The target is a STAS/SEC14 domain-containing protein from Pseudodesulfovibrio.

Target sequence: MAIKYEIIQEDGYIRIVTTGVLKSIDDLIQYGTLMYDQAIAAGIPRILLDEENMEDAAEASTIYRWCEHEVVAMTAAAGIRIAGICTAENFECNKVFETMLQNRSYNFKVFQNEQEAVAWLKS

Starting minibinder sequence: VFEIRFPADGPPSGTLAARLFDVLPRATATFENDSAGPRLRIRARGDRAKAEAVRRRLEEVDLAGDPDEAIDRALARLQ

Backbone model:
Amino acid sequence: MAIKYEIIQEDGYIRIVTTGVLKSIDDLIQYGTLMYDQAIAAGIPRILLDEENMEDAAEASTIYRWCEHEVVAMTAAAGIRIAGICTAENFECNKVFETMLQNRSYNFKVFQNEQEAVAWLKS
Amino acid sequence: VFEIRFPADGPPSGTLAARLFDVLPRATATFENDSAGPRLRIRARGDRAKAEAVRRRLEEVDLAGDPDEAIDRALARLQ
């Protein structure tokens, strides 16, 4: 199933609702590039990622390679803040991704509650 | 709802949706890249006449060159 990104411009942040299957390094690069390009072009460096209906099928080695990609460094350098919303089932796995990305100054934080995510984006 | 298709060898521009939001701030944009190629689907809310004007402008744009610049020019006149 192809991955889809629904993009909605909110007041002061960009909402991206992702569905489908995220698996390959190319999928991850496209996703990260979309986030970067949207934030830069809109002048809104705050992104809410709703991943509650996305299947994350990427292996750990693929995610590690993603973290080394230049789009991650570019996003970090631009001061882009990203909040992810996930299910309780996926929360611990996403906390690992959060740590991996924050170790590279990629300002990503995962939440199970949209209100908390938005509050953090706007802080 | 209307749809913009890009050349098969070109990735969809990440900046296109942002430019559309300058003109249609309440719209929703969906990026998809499947066997039919990359596309952007726009669902307009609110000003339907302006959404139709945007659609017409974008149907005339040559996306084979620099699609970001062509789209910027086409949409700038609507503001």
């Amino acid at each position: 199933m192809a991955i889809k990104y629904e993009i909605i411009q909110e007041d002061g942040y960009i909402r991206i609702v992702t569905t489908g299957v995220l698996k390959s390094i190319d999928d991850l690069i496209q996703y990260g590039t979309l986030m970067y390009d949207q934030a830069i072009a809109a002048g809104i460096p705050r992104i809410l990622l709703d991943e509650e209906n996305m299947e994350d099928a990427a292996e750990a080695s693929t995610i590690y390679r993603w973290c080394e990609h230049e789009v991650v460094a570019m996003t970090a350098a631009a001061g882009i803040r990203i909040a992810g919303i996930c299910t309780a089932e996926n929360f611990e796995c996403n906390k690992v991704f959060e740590t991996m990305l924050q170790n590279r100054s990629y300002n990503f934080k995962v939440f199970q509650n949209e209100q908390e995510a938005v509050a953090w984006l706007k802080s | 709802v209307f749809e913009i298709r890009f050349p098969a060898d070109g990735p969809p521009s990440g900046t296109l949706a942002a430019r559309l939001f300058d003109v249609l701030p309440r719209a929703t944009a969906t990026f998809e890249n499947d066997s039919a190629g990359p596309r952007l689907r726009i669902r307009a809310r609110g000003d339907r006449a302006k959404a139709e004007a945007v659609r017409r402008r974008l149907e005339e744009v040559d996306l084979a060159g620099d699609p970001d610049e062509a789209i910027d020019r086409a949409l700038a006149r609507l503001q």

All structures and effects on binding described here are computed predictions, not measurements.

Together, R19F, F21L, E32N and N33S leave the starting design a much weaker binder in the prediction. Beforehand, binder Arg19 hydrogen-bonds to the backbone of target Ala41, binder Phe21 rests on target Ile7, Ile8 and Gln9, and binder Glu32 lies against target Lys4. The variant cannot be placed reliably on the target. A phenylalanine side chain cannot supply that hydrogen bond and leucine offers less surface than a ring, but no single cause is isolated.

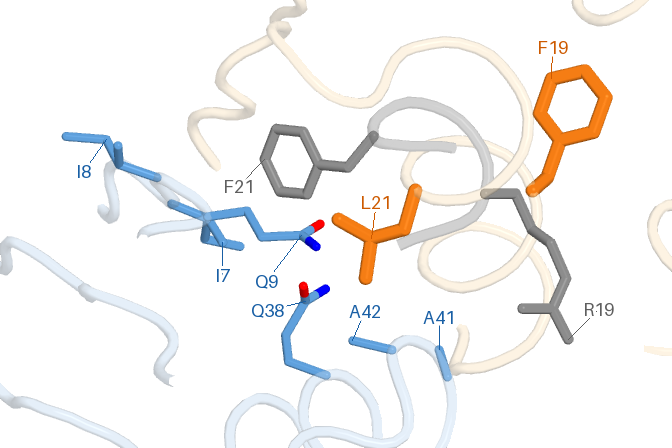
F21L and R19F near target Ile7, Ile8, Gln9 and Ala41, with old side chains in gray, new ones in orange and target residues in blue. Throughout, dashed lines are the polar contacts of just the one model drawn; only those that persist from model to model count as bonds in the text.

The variant with D22R, T30V and F31I brings a predicted affinity gain. On the binder's first helix, Arg22 hydrogen-bonds to the backbone of target Ala41, where aspartate had no lasting contact. On its second strand, Val30 settles against target Lys4 and Glu6, where threonine only grazed the surface. Binder Ile31 gives up phenylalanine's contact with target Leu34 but keeps the backbone hydrogen bond to Tyr5 and the packing against Tyr5 and Ile7. Binder Asn33 also gains a hydrogen bond to target Gln30. The additions plausibly outweigh a new approach of like charges, binder Arg41 and target Lys4. This variant becomes the incumbent.

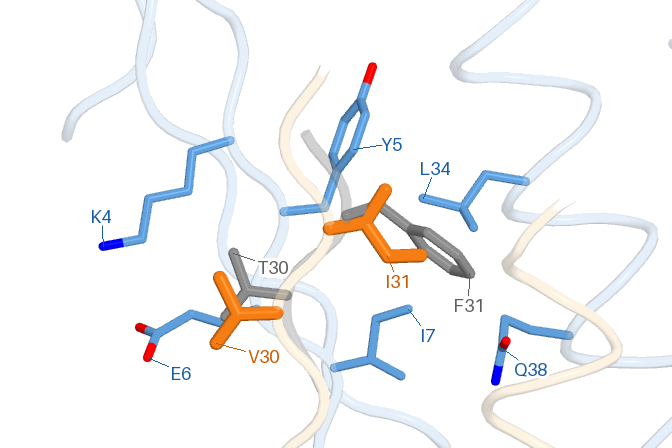
F31I and T30V beside target Lys4, Tyr5, Glu6, Ile7 and Leu34.

Against the target, V30R, E32F and N33H make for a far worse predicted binder. They replace the second-strand residues that touch target Lys4, Glu6 and Gln30, and no dependable complex emerges. Adding a positive charge and removing a negative one beside target Lys4 may be part of the cost.

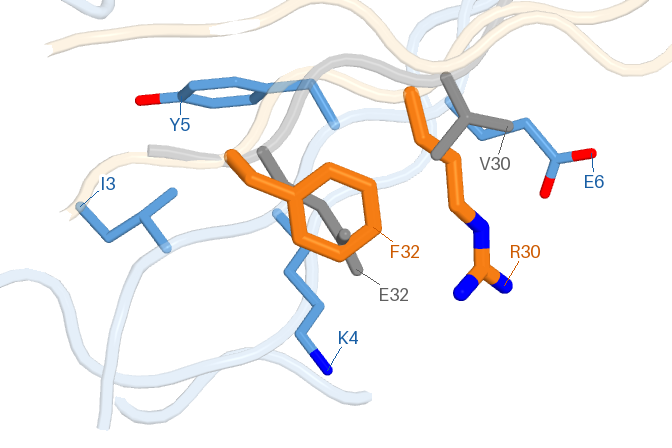
V30R and E32F alongside target Ile3, Lys4, Tyr5 and Glu6.

F21M leaves the binder about equally good in the prediction, and the incumbent stays. Binder Met21 keeps the ring's contact with target Gln9 and loses the one with Ile7, which binder Ala29 now picks up. A flexible nonpolar side chain seems an adequate stand-in here.

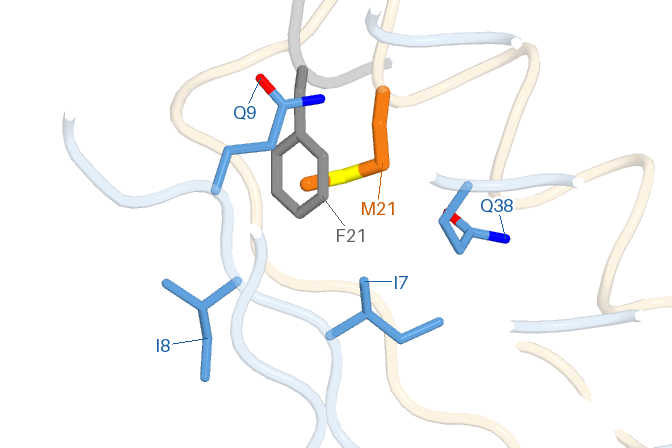
F21M with target Ile7, Ile8, Gln9 and Gln38.

Combining F21M with A29R, V30K and R41K gives a large loss of predicted affinity, with no trustworthy binding geometry. Since F21M alone is tolerated, suspicion falls on the other substitutions or their combination. Binder Ala29 pairs its backbone with target Ile7, and binder Val30 touches target Lys4, so long positive side chains may be crowded or repelled there.

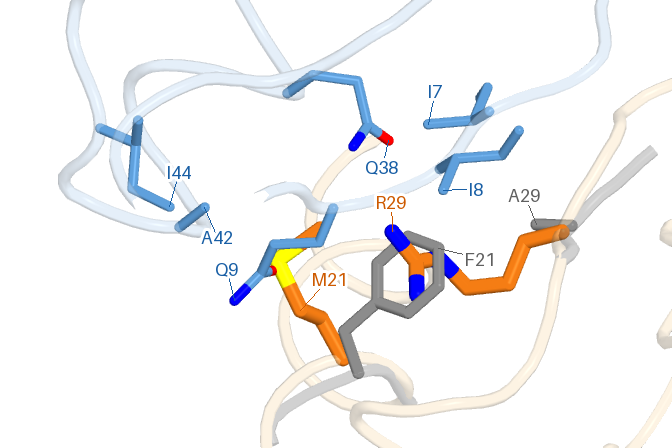
A29R and F21M laid onto the earlier design's pose, near target Ile7, Gln9, Gln38 and Ile44.

F21P alone makes for a much worse modelled binder. The ring that met target Ile7 and Gln9 is gone, and the binder's placement becomes uncertain. Proline has little reach and lacks the backbone hydrogen that a helix uses, so it probably harms both the contact and the binder's first helix.

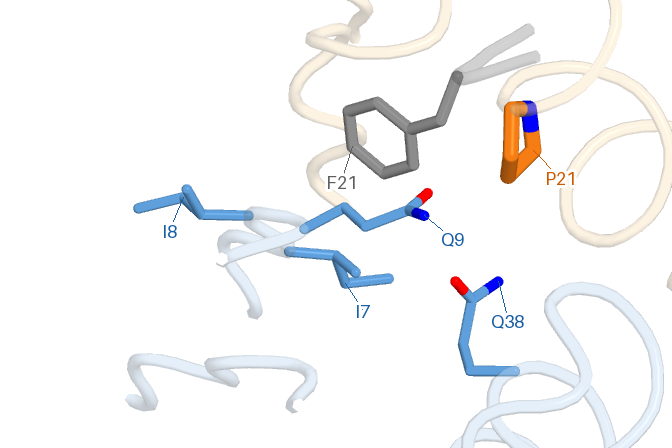
F21P with target Ile7, Ile8, Gln9 and Gln38.

T28Y and R41W are predicted to leave the binder far weaker. In the incumbent, binder Thr28 lies on target Ile8, and binder Arg41, on the third strand, sits near target Lys4. Removing that like-charge pair might seem helpful, yet the variant finds no convincing fit. One or both aromatic rings may be too bulky beside the paired strands.

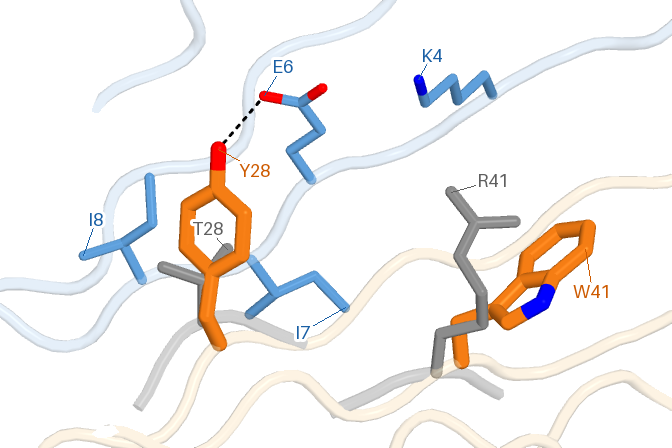
T28Y and R41W near target Lys4, Glu6, Ile7 and Ile8.

The variant A17Q, F21N, T28Y and N33L shows a large predicted affinity loss, and its interface cannot be modelled with confidence. Binder Asn21 puts a small polar group where the ring covered target Ile7, while binder Leu33 cannot make a side-chain hydrogen bond to target Gln30. Either could matter, as could the added bulk at binder positions 17 and 28.

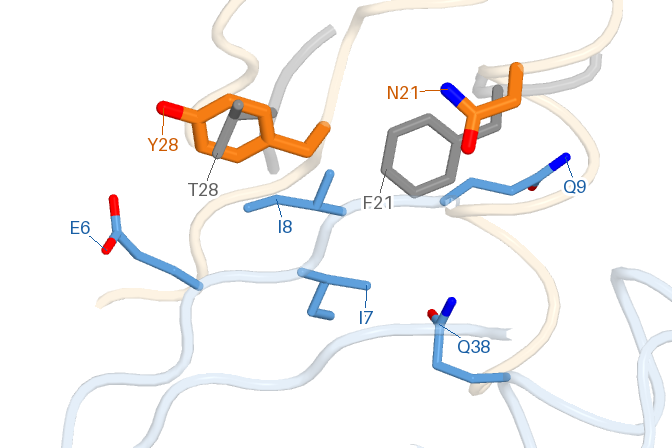
T28Y and F21N laid onto the earlier design's pose, near target Glu6, Ile7, Ile8 and Gln9.

Against the target, T15V, A29L, R45G and A64S make for a better predicted binder, and all are carried forward. Binder Val15 packs against Asp37 and Ala41 of the target helix, which threonine only brushed. Binder Leu29 keeps alanine's backbone hydrogen bond to target Ile7, and binder loop positions 45 and 64 have no persistent target contact before or after. Closer packing between the helices is a plausible contributor, though the credit cannot be divided.

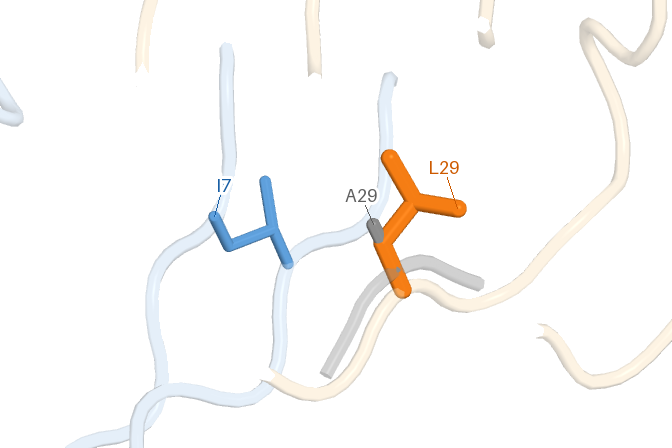
A29L beside target Ile7.

G10K and K50L leave the binder much stronger in the prediction, giving a new incumbent. Neither binder position, 10 in a loop or 50 in the second helix, steadily touches the target in either form. Elsewhere, binder Asp34 gains contact with target Ala2, and binder Asn33 loses its hydrogen bond to target Gln30. These contacts do not explain so large a change; an effect on the binder's own fold is possible.

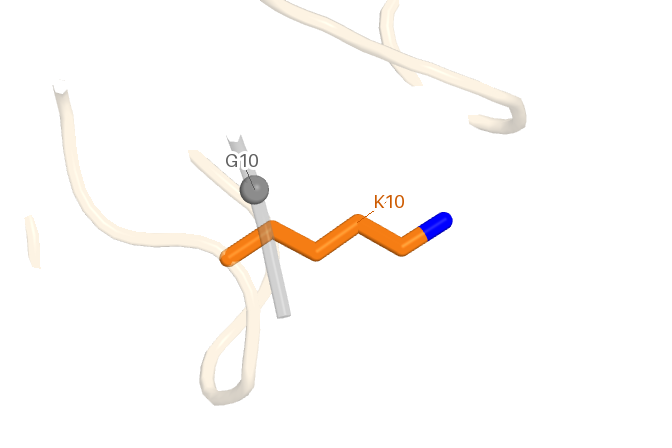
G10K, with no target residue close enough to be drawn.

The variant V15A and L29A yields a large loss of predicted affinity. Binder Ala15 only skims target Asp37 and Ala41, where valine packed, while binder Ala29 retains the backbone bond to target Ile7. Packing also lapses between binder Ala17 and target Gln38, and between binder Phe21 and target Ile8. Hydrogen bonds gained from binder Gly14 and Arg22 to target Gln38 and Ala41, respectively, do not compensate. Nonpolar bulk at one or both substituted positions appears to help seat the binder.

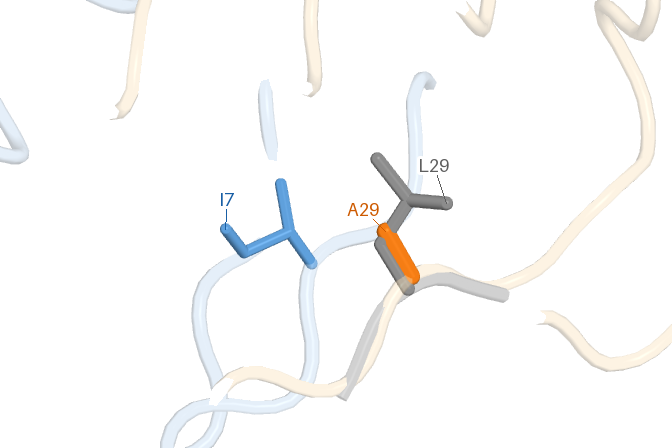
L29A beside target Ile7.

F21L with E32L makes for a worse computed binder. Binder Leu21 hardly reaches the target, whereas phenylalanine covered target Ile7, Ile8 and Gln9. Binder Leu32 still lies against target Lys4 but offers no complementary charge. Binder Ala18 gains a backbone hydrogen bond to target Gln38, while binder Ala17 and Asp34 lose their packing. Reduced coverage at position 21 is the most visible candidate, although the lost charge may contribute.

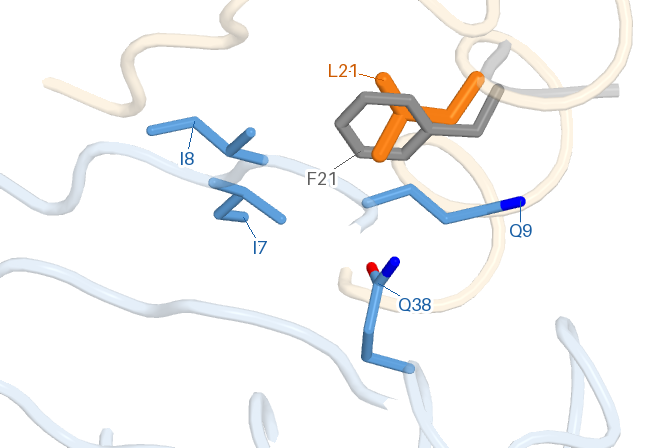
F21L with target Ile7, Ile8, Gln9 and Gln38.

T28R leaves predicted binding about as strong as before and is not adopted. Binder Arg28 keeps threonine's contact with target Ile8 and adds a salt bridge to target Glu6, while binder Asp34 parts from target Ala2. A surface salt bridge often barely repays the cost of taking its charges out of water, which may be the case here.

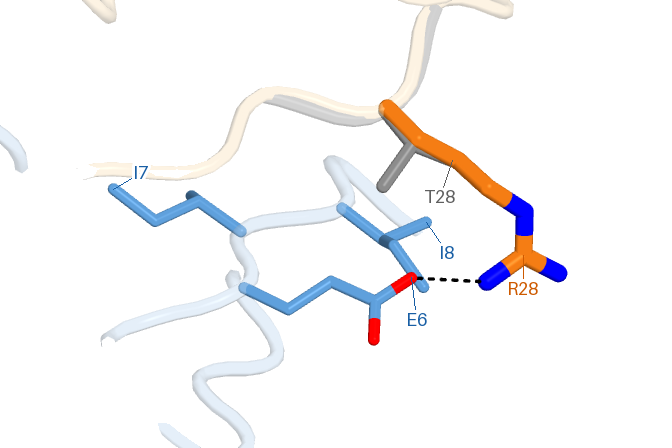
T28R with target Glu6, Ile7 and Ile8.

The variant L29K, I31G and R43M comes with a large predicted affinity loss and no credible docked arrangement. In the incumbent, binder Leu29 and Ile31 pair their backbones with target Ile7 and Tyr5, and binder Arg43 forms a salt bridge with target Glu6. Glycine removes the side chain that covered target Tyr5 and Ile7 and probably loosens the strand. Methionine cannot form the salt bridge, and lysine puts a charge where leucine was nonpolar, so each substitution is suspect.

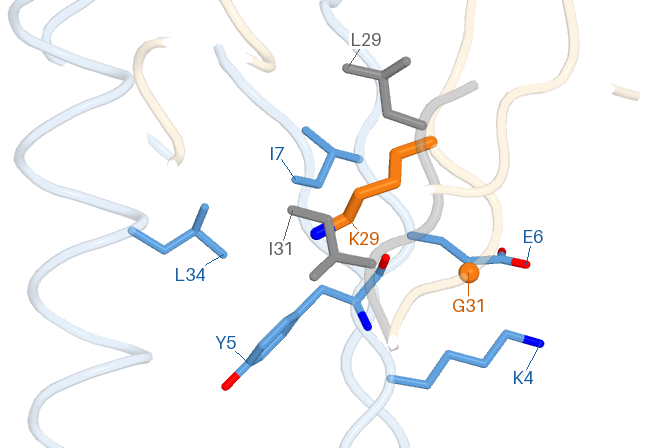
L29K and I31G laid onto the earlier design's pose, near target Tyr5, Glu6, Ile7 and Leu34.

Against the target, L16I makes for a better predicted binder, which becomes the incumbent. Position 16, in the binder's first helix, has no sustained target contact with either side chain. Binder Val15 loses its packing with target Ala41, as does binder Asp34 with target Ala2, so the contacts do not account for the gain.

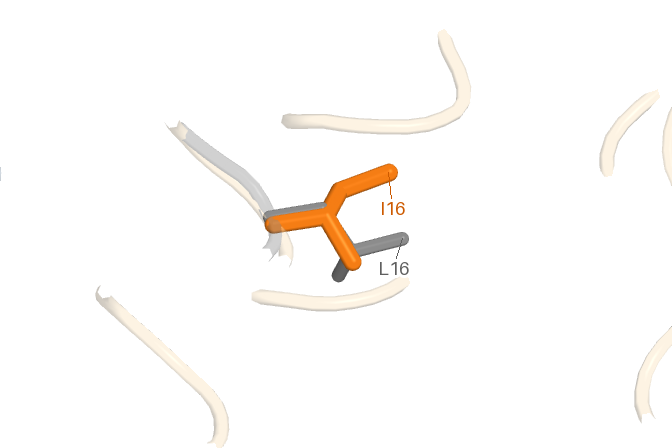
L16I, with no target residue near enough to be drawn.

S13D, F21L, R22K and E32I are expected to leave the binder far weaker. Binder loop residue Ser13 only grazed target Leu34, whereas aspartate brings a negative charge close to target Asp37. Binder Leu21 again falls short of the ring's packing. Binder Lys22 preserves the hydrogen bond to target Ala41 and binder Ile32 still meets target Lys4, but binder Ala17 and Thr28 lose contact with target Gln38 and Glu6, respectively. Repulsion added to thinner packing is a reasonable reading.

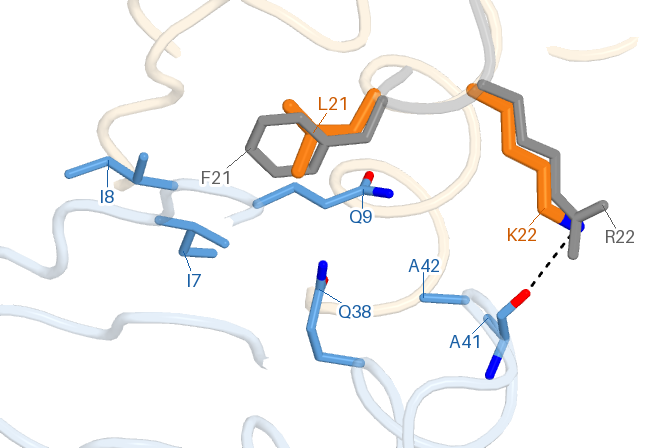
F21L and R22K near target Ile7, Gln9, Gln38 and Ala41.

The variant L29I gives a predicted affinity loss. The backbone hydrogen bond to target Ile7 survives, but binder Ala17 no longer packs against target Gln38, nor binder Thr28 against target Glu6. Since the two side chains are alike in size and hydrophobicity, shape probably matters: branching next to the backbone may shift how the binder's strand and helix sit.

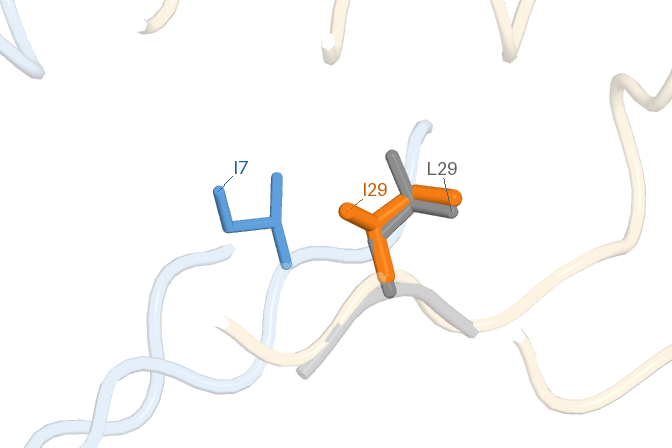
L29I beside target Ile7.

V15L, R22H, L29M and V30P make for a far worse predicted binder, with no well-defined position on the target. The replaced residues engaged target Asp37, Ala41, Ile7, Lys4 and Glu6. Proline between binder positions 29 and 31 is likely to distort the strand pairing, and histidine may not reach target Ala41 as arginine does, but their effects are not separated.

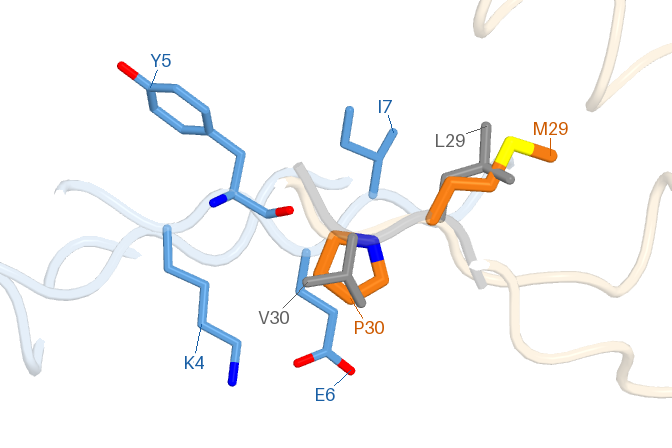
L29M and V30P laid onto the earlier design's pose, alongside target Lys4, Tyr5, Glu6 and Ile7.

The best design overall is the incumbent established by L16I. It carries G10K, T15V, L16I, D22R, A29L, T30V, F31I, R45G, K50L and A64S, has a confidently modelled interface, and is predicted to bind far better than the start.

Final sequence: VFEIRFPADKPPSGVIAARLFRVLPRATLVIENDSAGPRLRIRAGGDRALAEAVRRRLEEVDLSGDPDEAIDRALARLQ

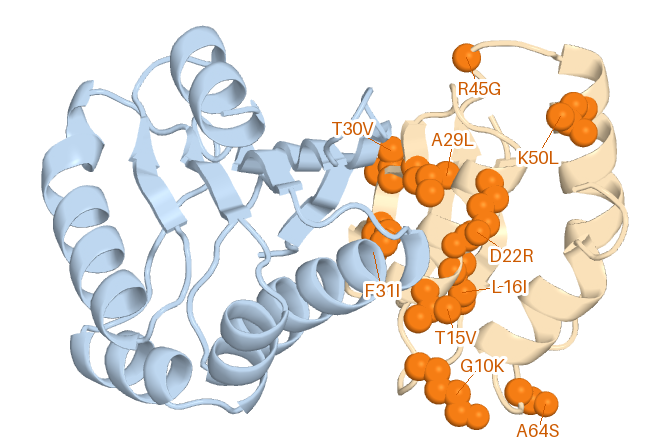
The whole final complex, with the target in pale blue, the binder in pale orange and side chains that differ from the start as orange spheres.

The predictions favor a binder strand that pairs with target Ile7 and Tyr5 through the backbones of binder positions 29 and 31. On the binder, leucine is preferred to isoleucine at 29, and Val30 and Ile31, adopted together, supply nonpolar packing along target Lys4 to Ile7. Around them, binder Glu32 lies against target Lys4, binder Arg43 forms a salt bridge with target Glu6, and binder position 28 accepts threonine or arginine.

On the binder's first helix, the predictions favor a nonpolar side chain with enough reach at 21: phenylalanine, which covers target Ile7 to Gln9, or methionine, which matches it in an earlier incumbent. Binder Val15, Ala17 and Ala18 fit against the target helix from Asp37 to Ala42, and binder Arg22 donates a hydrogen bond to the backbone of target Ala41. Binder Ile16 and the Lys10 and Leu50 pair are worth keeping, although direct contacts do not explain their predicted benefit.

The clearest things to avoid in the binder are proline at 21 and isoleucine at 29. With less certainty, because the evidence comes from combined substitutions, the predictions also disfavor leucine or asparagine at 21, proline or glycine in the pairing strand, positive charges at 29 or 30, aromatic rings at 28 or 41, replacing Glu32, shrinking both 15 and 29 to alanine, and placing an acidic side chain near target Asp37.